Minibinder substitutions against an alpha/beta hydrolase

The target is an alpha/beta hydrolase from Cyanophyceae, possibly a single domain of it.

Target sequence: MAKQNAARRIGLLAIRGCNNSNRSGDVIFVHGLGDHPIKAWHPNPRKIENEIDTEDFWQRKLPELDFWLNWLGEYRSDLGIWSYGYEAMPFEEDTVLPIKEKGKASPIFDQASDLLKRLEMKNFRERPRIFVTHSLGGLVVKETLYSAYDYCN

Starting binder: DPDRPRATLPPEFYFDPDDDDDDDDELNSPSVNVYVMTDDDPTASEANVSAGEEREVRVRTDAFVVTFSVAVEARDGGKRYRLKMSLSIEPPS

Computed backbone of the complex, before any changes:
């Protein structure tokens, strides 16, 4: 099944409260393998399946979407709420990619490196960071934290 | 407690374990982890929760106290999972 809006769903997505320079912390949600940075945290993802690939969804509907991340941001407007989106497939599924596209599998280490880079680019060290992860998203975060710790030592 | 800052998430996620089959491993099992990192504590804290379990994680830092509660229950004969999560972030006391 073809991916839609790949640029929109990839990276460190600002969900709510992220422009507040005085925020007291950041909460970063990291979905599991084969999931989606919005659908993974929606109580009924089938309801948004047909619109999540549209630009109108990302520009207009997402800020008002009735799902967990907006709920958290509404109750804690002093926090930045983020969702990290990545596209990684099991090694077996990587066999559908052409050879000229090296990196046929995006191992957990590549995703962890990308997350670390994005966090550093946004100066996340200035505030406490809380990661909430699902399934293999936990491995991505573990590797991110290990790399960050090792780098500072 | 209306004076304590707290975030309460809706009680239900849906995972589709129906893809199905499953003898294999735990990739489709729901698990939720919380990691907390500050400059004062580079070591992350985590908890894992499997279907049928209930866990509470409390992490204390110089900046805040995080309380994360999660319960995972199988629904619809194991074809769906419901997560009940509560995330509270409070000043240290």

All structures and outcomes here are computed predictions, untested by experiment.

Candidate 1. Glu46Asp shortens a side chain in the binder's second strand that forms a salt bridge with target Lys142. Predicted affinity relative to the starting design stays level, so that design remains the incumbent. Asp46 makes no lasting contact, and the pose shifts. Aspartate probably cannot reach the lysine, and the bridge appears dispensable.

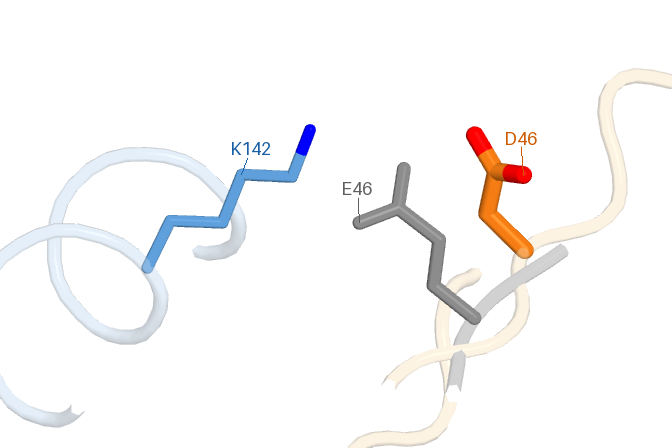
Glu46Asp, with the old side chain in gray, the new one in orange and target Lys142 in blue. These views use one predicted model apiece and draw its polar contacts as dashes; the description keeps to bonds found in a majority of the models.

Candidate 2. Tyr35Met + Thr38Asp alters the binder's first strand. Tyr35 pairs its backbone with target Phe131 and rests against Phe131, Thr133, Val141, Lys142 and Leu145, while Thr38 grazes target Pro128 and Arg129. Modelled engagement of the target persists essentially unchanged, and the incumbent stays. In a shifted pose, Met35 meets target Gly138, Val141 and Lys142, and Asp38 only brushes Arg129. Backbone pairing with target Phe131 and Ser135 disappears, so the contacts do not explain why the pair is tolerated.

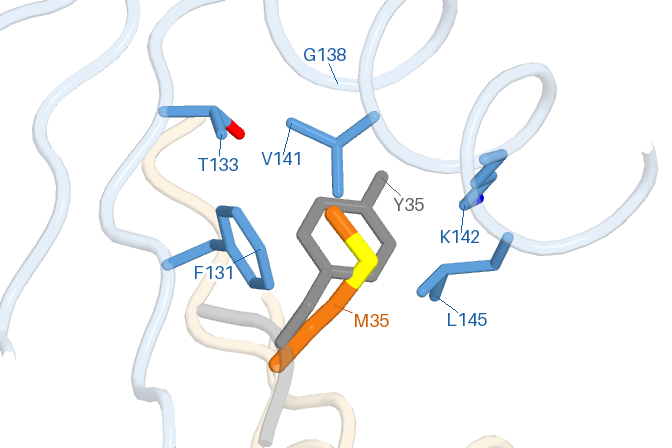
Tyr35Met with target Phe131, Thr133, Gly138, Val141, Lys142 and Leu145.

Candidate 3. Phe13Ser + Val36Tyr replaces a loop residue lying against target Trp41 and Trp68 and a first-strand residue touching target Ile130. The model says the pair weakens the interface, and it is dropped. The binder can no longer be placed reliably. Serine may give up useful aromatic packing, or tyrosine may crowd the strand, but the two effects cannot be separated.

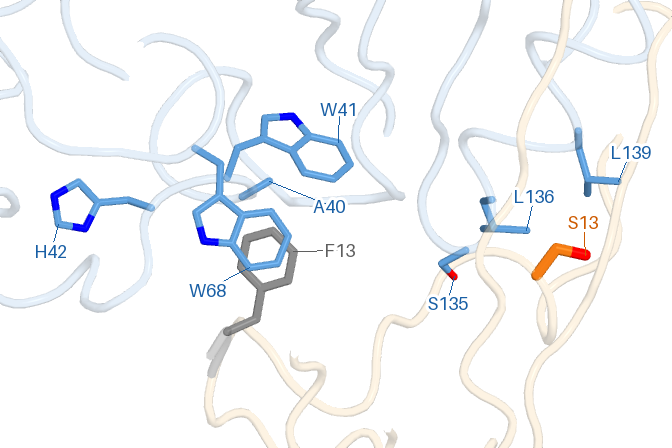
Phe13Ser laid onto the incumbent's pose, with target residues including Trp41 and Trp68.

Candidate 4. Met37Arg changes a first-strand residue that hydrogen-bonds through its backbone to target Arg129 and packs against Leu145. The variant is predicted to bind less strongly and is set aside. Its pose is uncertain. A plausible cause is that arginine replaces a hydrophobic contact with a positive charge near the target's own arginine.

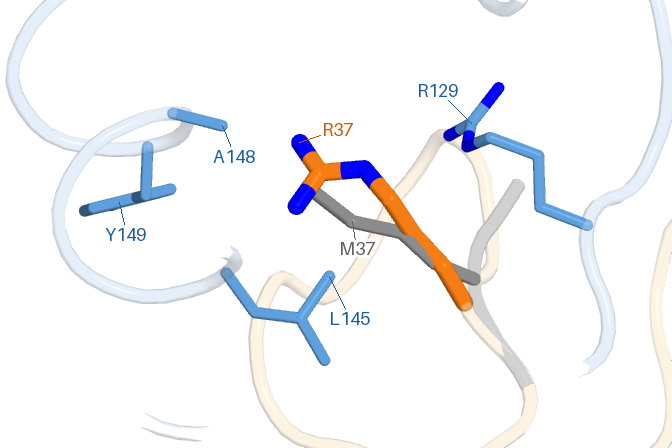
Met37Arg with target Arg129, Leu145, Ala148 and Tyr149.

Candidate 5. Thr8Phe + Phe68Glu changes a loop residue that skims target Tyr75 and a fourth-strand residue seated on target Val132. For this variant, predicted affinity relative to the incumbent falls, and neither substitution is kept. No dependable pose emerges. Burying glutamate against valine is a likely cost, although Thr8Phe may also contribute.

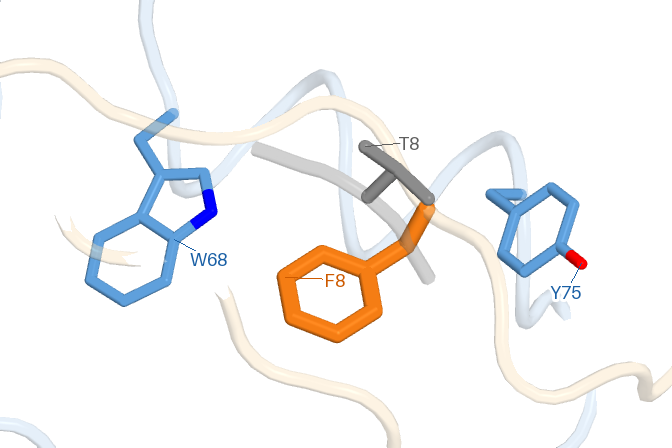
Thr8Phe with target Trp68 and Tyr75.

Candidate 6. Asn33Ser alters a first-strand residue whose backbone pairs with target Thr133. Predicted engagement intensifies, and the variant becomes the incumbent. Ser33 keeps the pairing and adds a hydrogen bond from its backbone to Thr133. The pose shifts, bringing binder Pro10, Phe15 and Asn28 against target Tyr75, Ala40 and Gly32, respectively. The smaller side chain may let the paired strands settle together more easily.

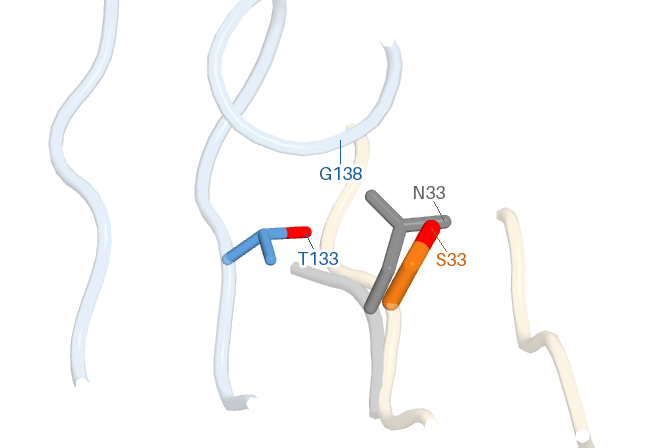
Asn33Ser with target Thr133 and Gly138.

Candidate 7. Leu27Tyr enlarges a loop residue that, in the incumbent, touches target Leu33 and Val96. The model says the interface is about as strong as before, and the substitution is not adopted. Tyr27 keeps target Leu33 and trades Val96 for Leu136, apparently an even exchange of hydrophobic contacts.

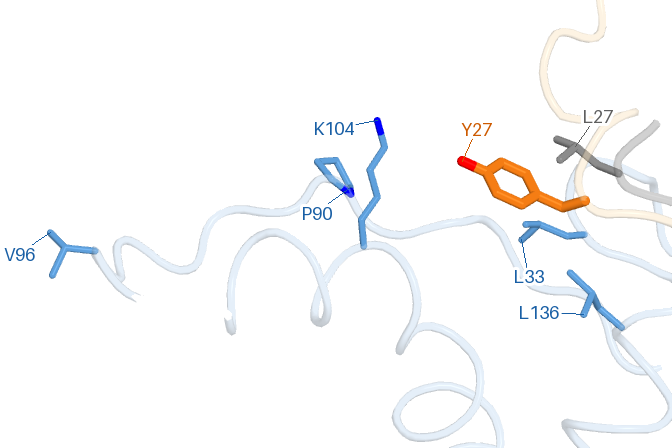
Leu27Tyr with target residues including Leu33, Val96 and Leu136.

Candidate 8. Val32Arg replaces a first-strand residue in only glancing contact with target Thr133 and His134. The variant is expected to bind far less strongly and is discarded. Its placement is too uncertain to assign contacts. Valine favors strand geometry and may support the binder's pairing edge, which a long, charged side chain could disturb.

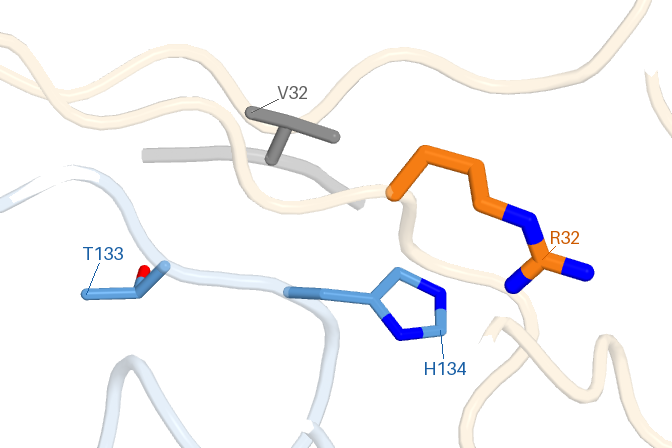
Val32Arg laid onto the incumbent's pose, with target Thr133 and His134.

Candidate 9. Ile89Tyr alters a fifth-strand residue that nestles against target Leu79 and Ile130 and hydrogen-bonds through its backbone to Arg76. Computed affinity falls sharply, and the incumbent stands. The model finds no reliable arrangement of the complex. The hydrophobic recess may be too tight for a long ring with a polar tip.

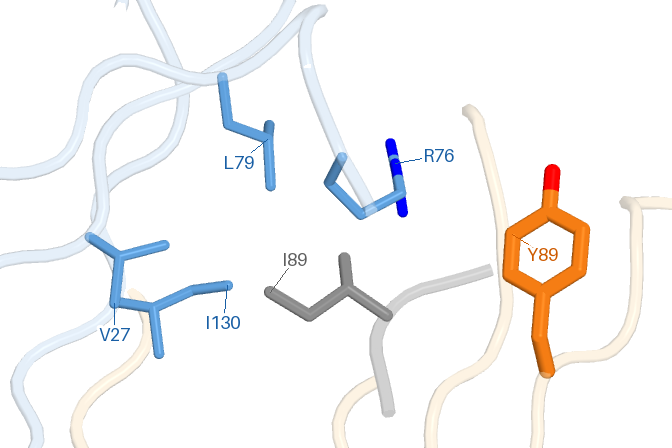
Ile89Tyr laid onto the incumbent's pose, with target Val27, Arg76, Leu79 and Ile130.

Candidate 10. Pro42Ile replaces a second-strand residue that just reaches target Tyr149. Modelled engagement intensifies, making this the incumbent. Ile42 packs against Leu145 and Tyr146 on a target helix. As the pose shifts, binder Ser33 gains a side-chain hydrogen bond to target Thr133, and binder Leu87 reaches target Phe29 and Val132, while binder Pro10 and Asn28 lose contacts. Isoleucine probably both covers the helix better and suits a strand better than proline does.

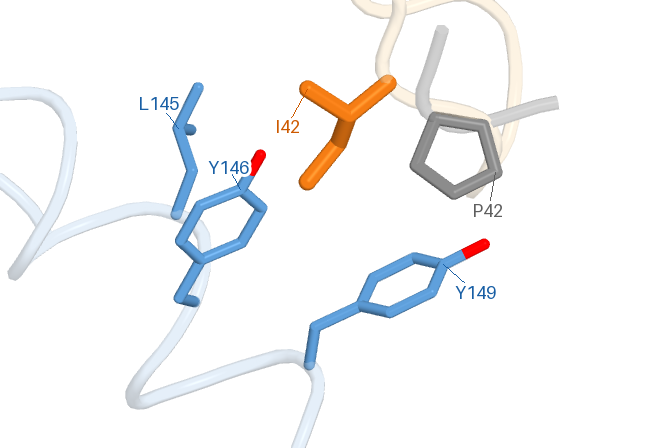
Pro42Ile with target Leu145, Tyr146 and Tyr149.

Candidate 11. Pro11Arg changes a loop residue with no persistent target contact. The model says interface strength holds about steady, so the incumbent is retained. Arg11 forms a salt bridge with target Asp35 and touches Ala40, and in the shifted pose binder Leu9 and Pro10 reach target Pro43. The cost of desolvating the charges or loosening the loop may cancel these gains.

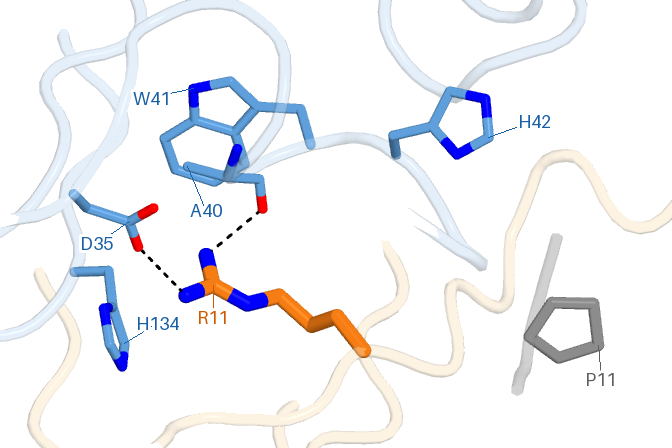
Pro11Arg, with the incumbent laid onto the new pose and target residues including Asp35 and Ala40.

Candidate 12. Tyr35Ile + Met85Gln alters the first and fifth strands. Binder Tyr35 pairs with target Phe131 and contacts Phe131, Val141, Lys142 and Leu145, while binder Met85 lies against target Trp41 and Trp68. The variant is predicted to bind more strongly, and both substitutions enter the incumbent. The pose shifts, with Ile35 retaining the backbone pairing and the packing against Phe131 and Val141. Gln85 stays on Trp68 and hydrogen-bonds to target His134. Isoleucine's preference for strands or the new polar bond could be responsible, but neither is tested alone.

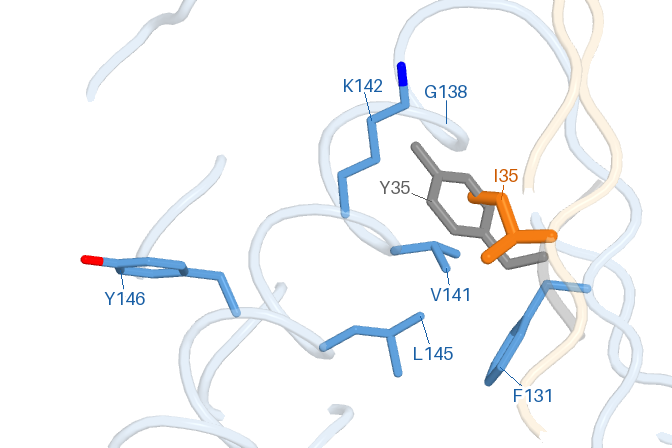
Tyr35Ile with target residues including Phe131, Val141, Lys142 and Leu145.

Candidate 13. Leu9Met changes a loop residue that now lightly brushes target Trp68 and Trp71. Predicted affinity stays level, and leucine is retained. Met9 finds no stable partner, while binder Pro5 gains contact with target Leu72. The loop may simply rearrange at little cost.

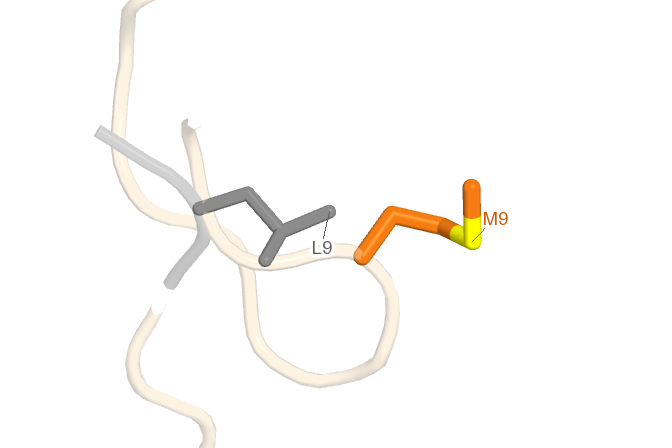
Leu9Met, with the incumbent laid onto the new pose and no target residue near enough to draw.

Candidate 14. Pro30Gln replaces a first-strand residue in marginal contact with target Ser135. Computed engagement intensifies, and the variant takes over as incumbent. Gln30 lies against target His134. Besides supplying that contact, the substitution restores a backbone amide hydrogen and may relax the strand beside its paired segment.

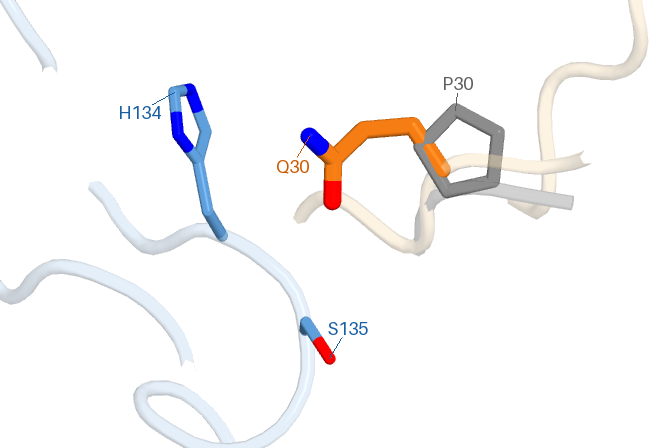
Pro30Gln with target His134 and Ser135.

Candidate 15. Leu9Met + Ser86Glu changes the loop leucine, which in this incumbent packs against target Trp68, Trp71 and Leu72, and a fifth-strand serine that grazes Trp68. The model says the pair leaves interface strength about the same, and it is not carried forward. Met9 again lacks a steady contact, and Glu86 remains at the fringe of Trp68. The contacts do not explain why losing leucine's packing costs so little.

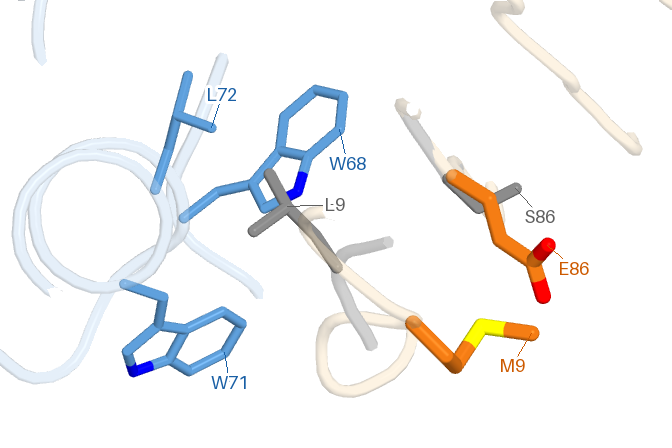
Leu9Met + Ser86Glu with target Trp68, Trp71 and Leu72.

The best design overall is candidate 14, carrying Pro30Gln + Asn33Ser + Tyr35Ile + Pro42Ile + Met85Gln. It is predicted to bind far better than the starting design, and its interface is modelled with confidence.

Final binder: DPDRPRATLPPEFYFDPDDDDDDDDELNSQSVSVIVMTDDDITASEANVSAGEEREVRVRTDAFVVTFSVAVEARDGGKRYRLKQSLSIEPPS

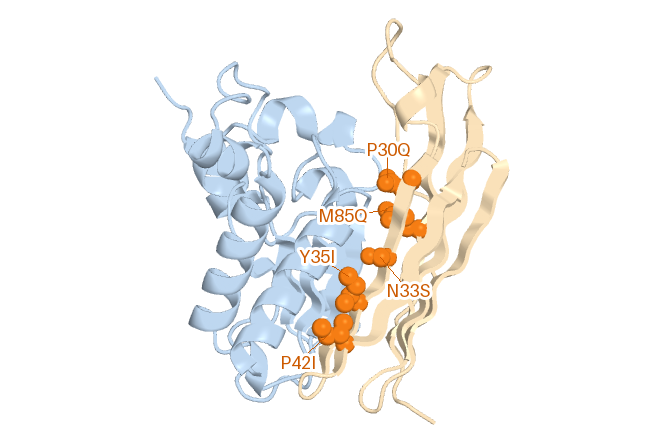
The final complex, with the target in pale blue, the binder in pale orange and side chains that differ from the start as orange spheres.

The predictions favor a binder strand that pairs with the target's backbone, matching binder Ser31, Ser33, Ile35 and Met37 to target Ser135, Thr133, Phe131 and Arg129. Along that strand, they favor a small polar residue at 33, valine over arginine at 32 and methionine over arginine at 37, while the hydrophobic residue at 35 need not be aromatic. Glutamine at 30, against target His134, and isoleucine at 42, against target Leu145 and Tyr146, are both preferred to proline.

Hydrophobic packing surrounds this pairing. Binder Val36, Phe64, Val66 and Ile89 gather around target Ile130, binder Phe68 and Leu87 cover target Val132, and binder Phe13 meets target Trp68 and Trp71. Binder Gln85 adds a hydrogen bond to target His134, though it is favored only as tested, alongside Ile35.

The predictions argue against arginine at binder positions 32 and 37 and tyrosine at 89, and against the pairs Phe13Ser + Val36Tyr and Thr8Phe + Phe68Glu. Salt bridges from binder positions 11 and 46, and the loop substitutions tried at 9 and 27, make little predicted difference.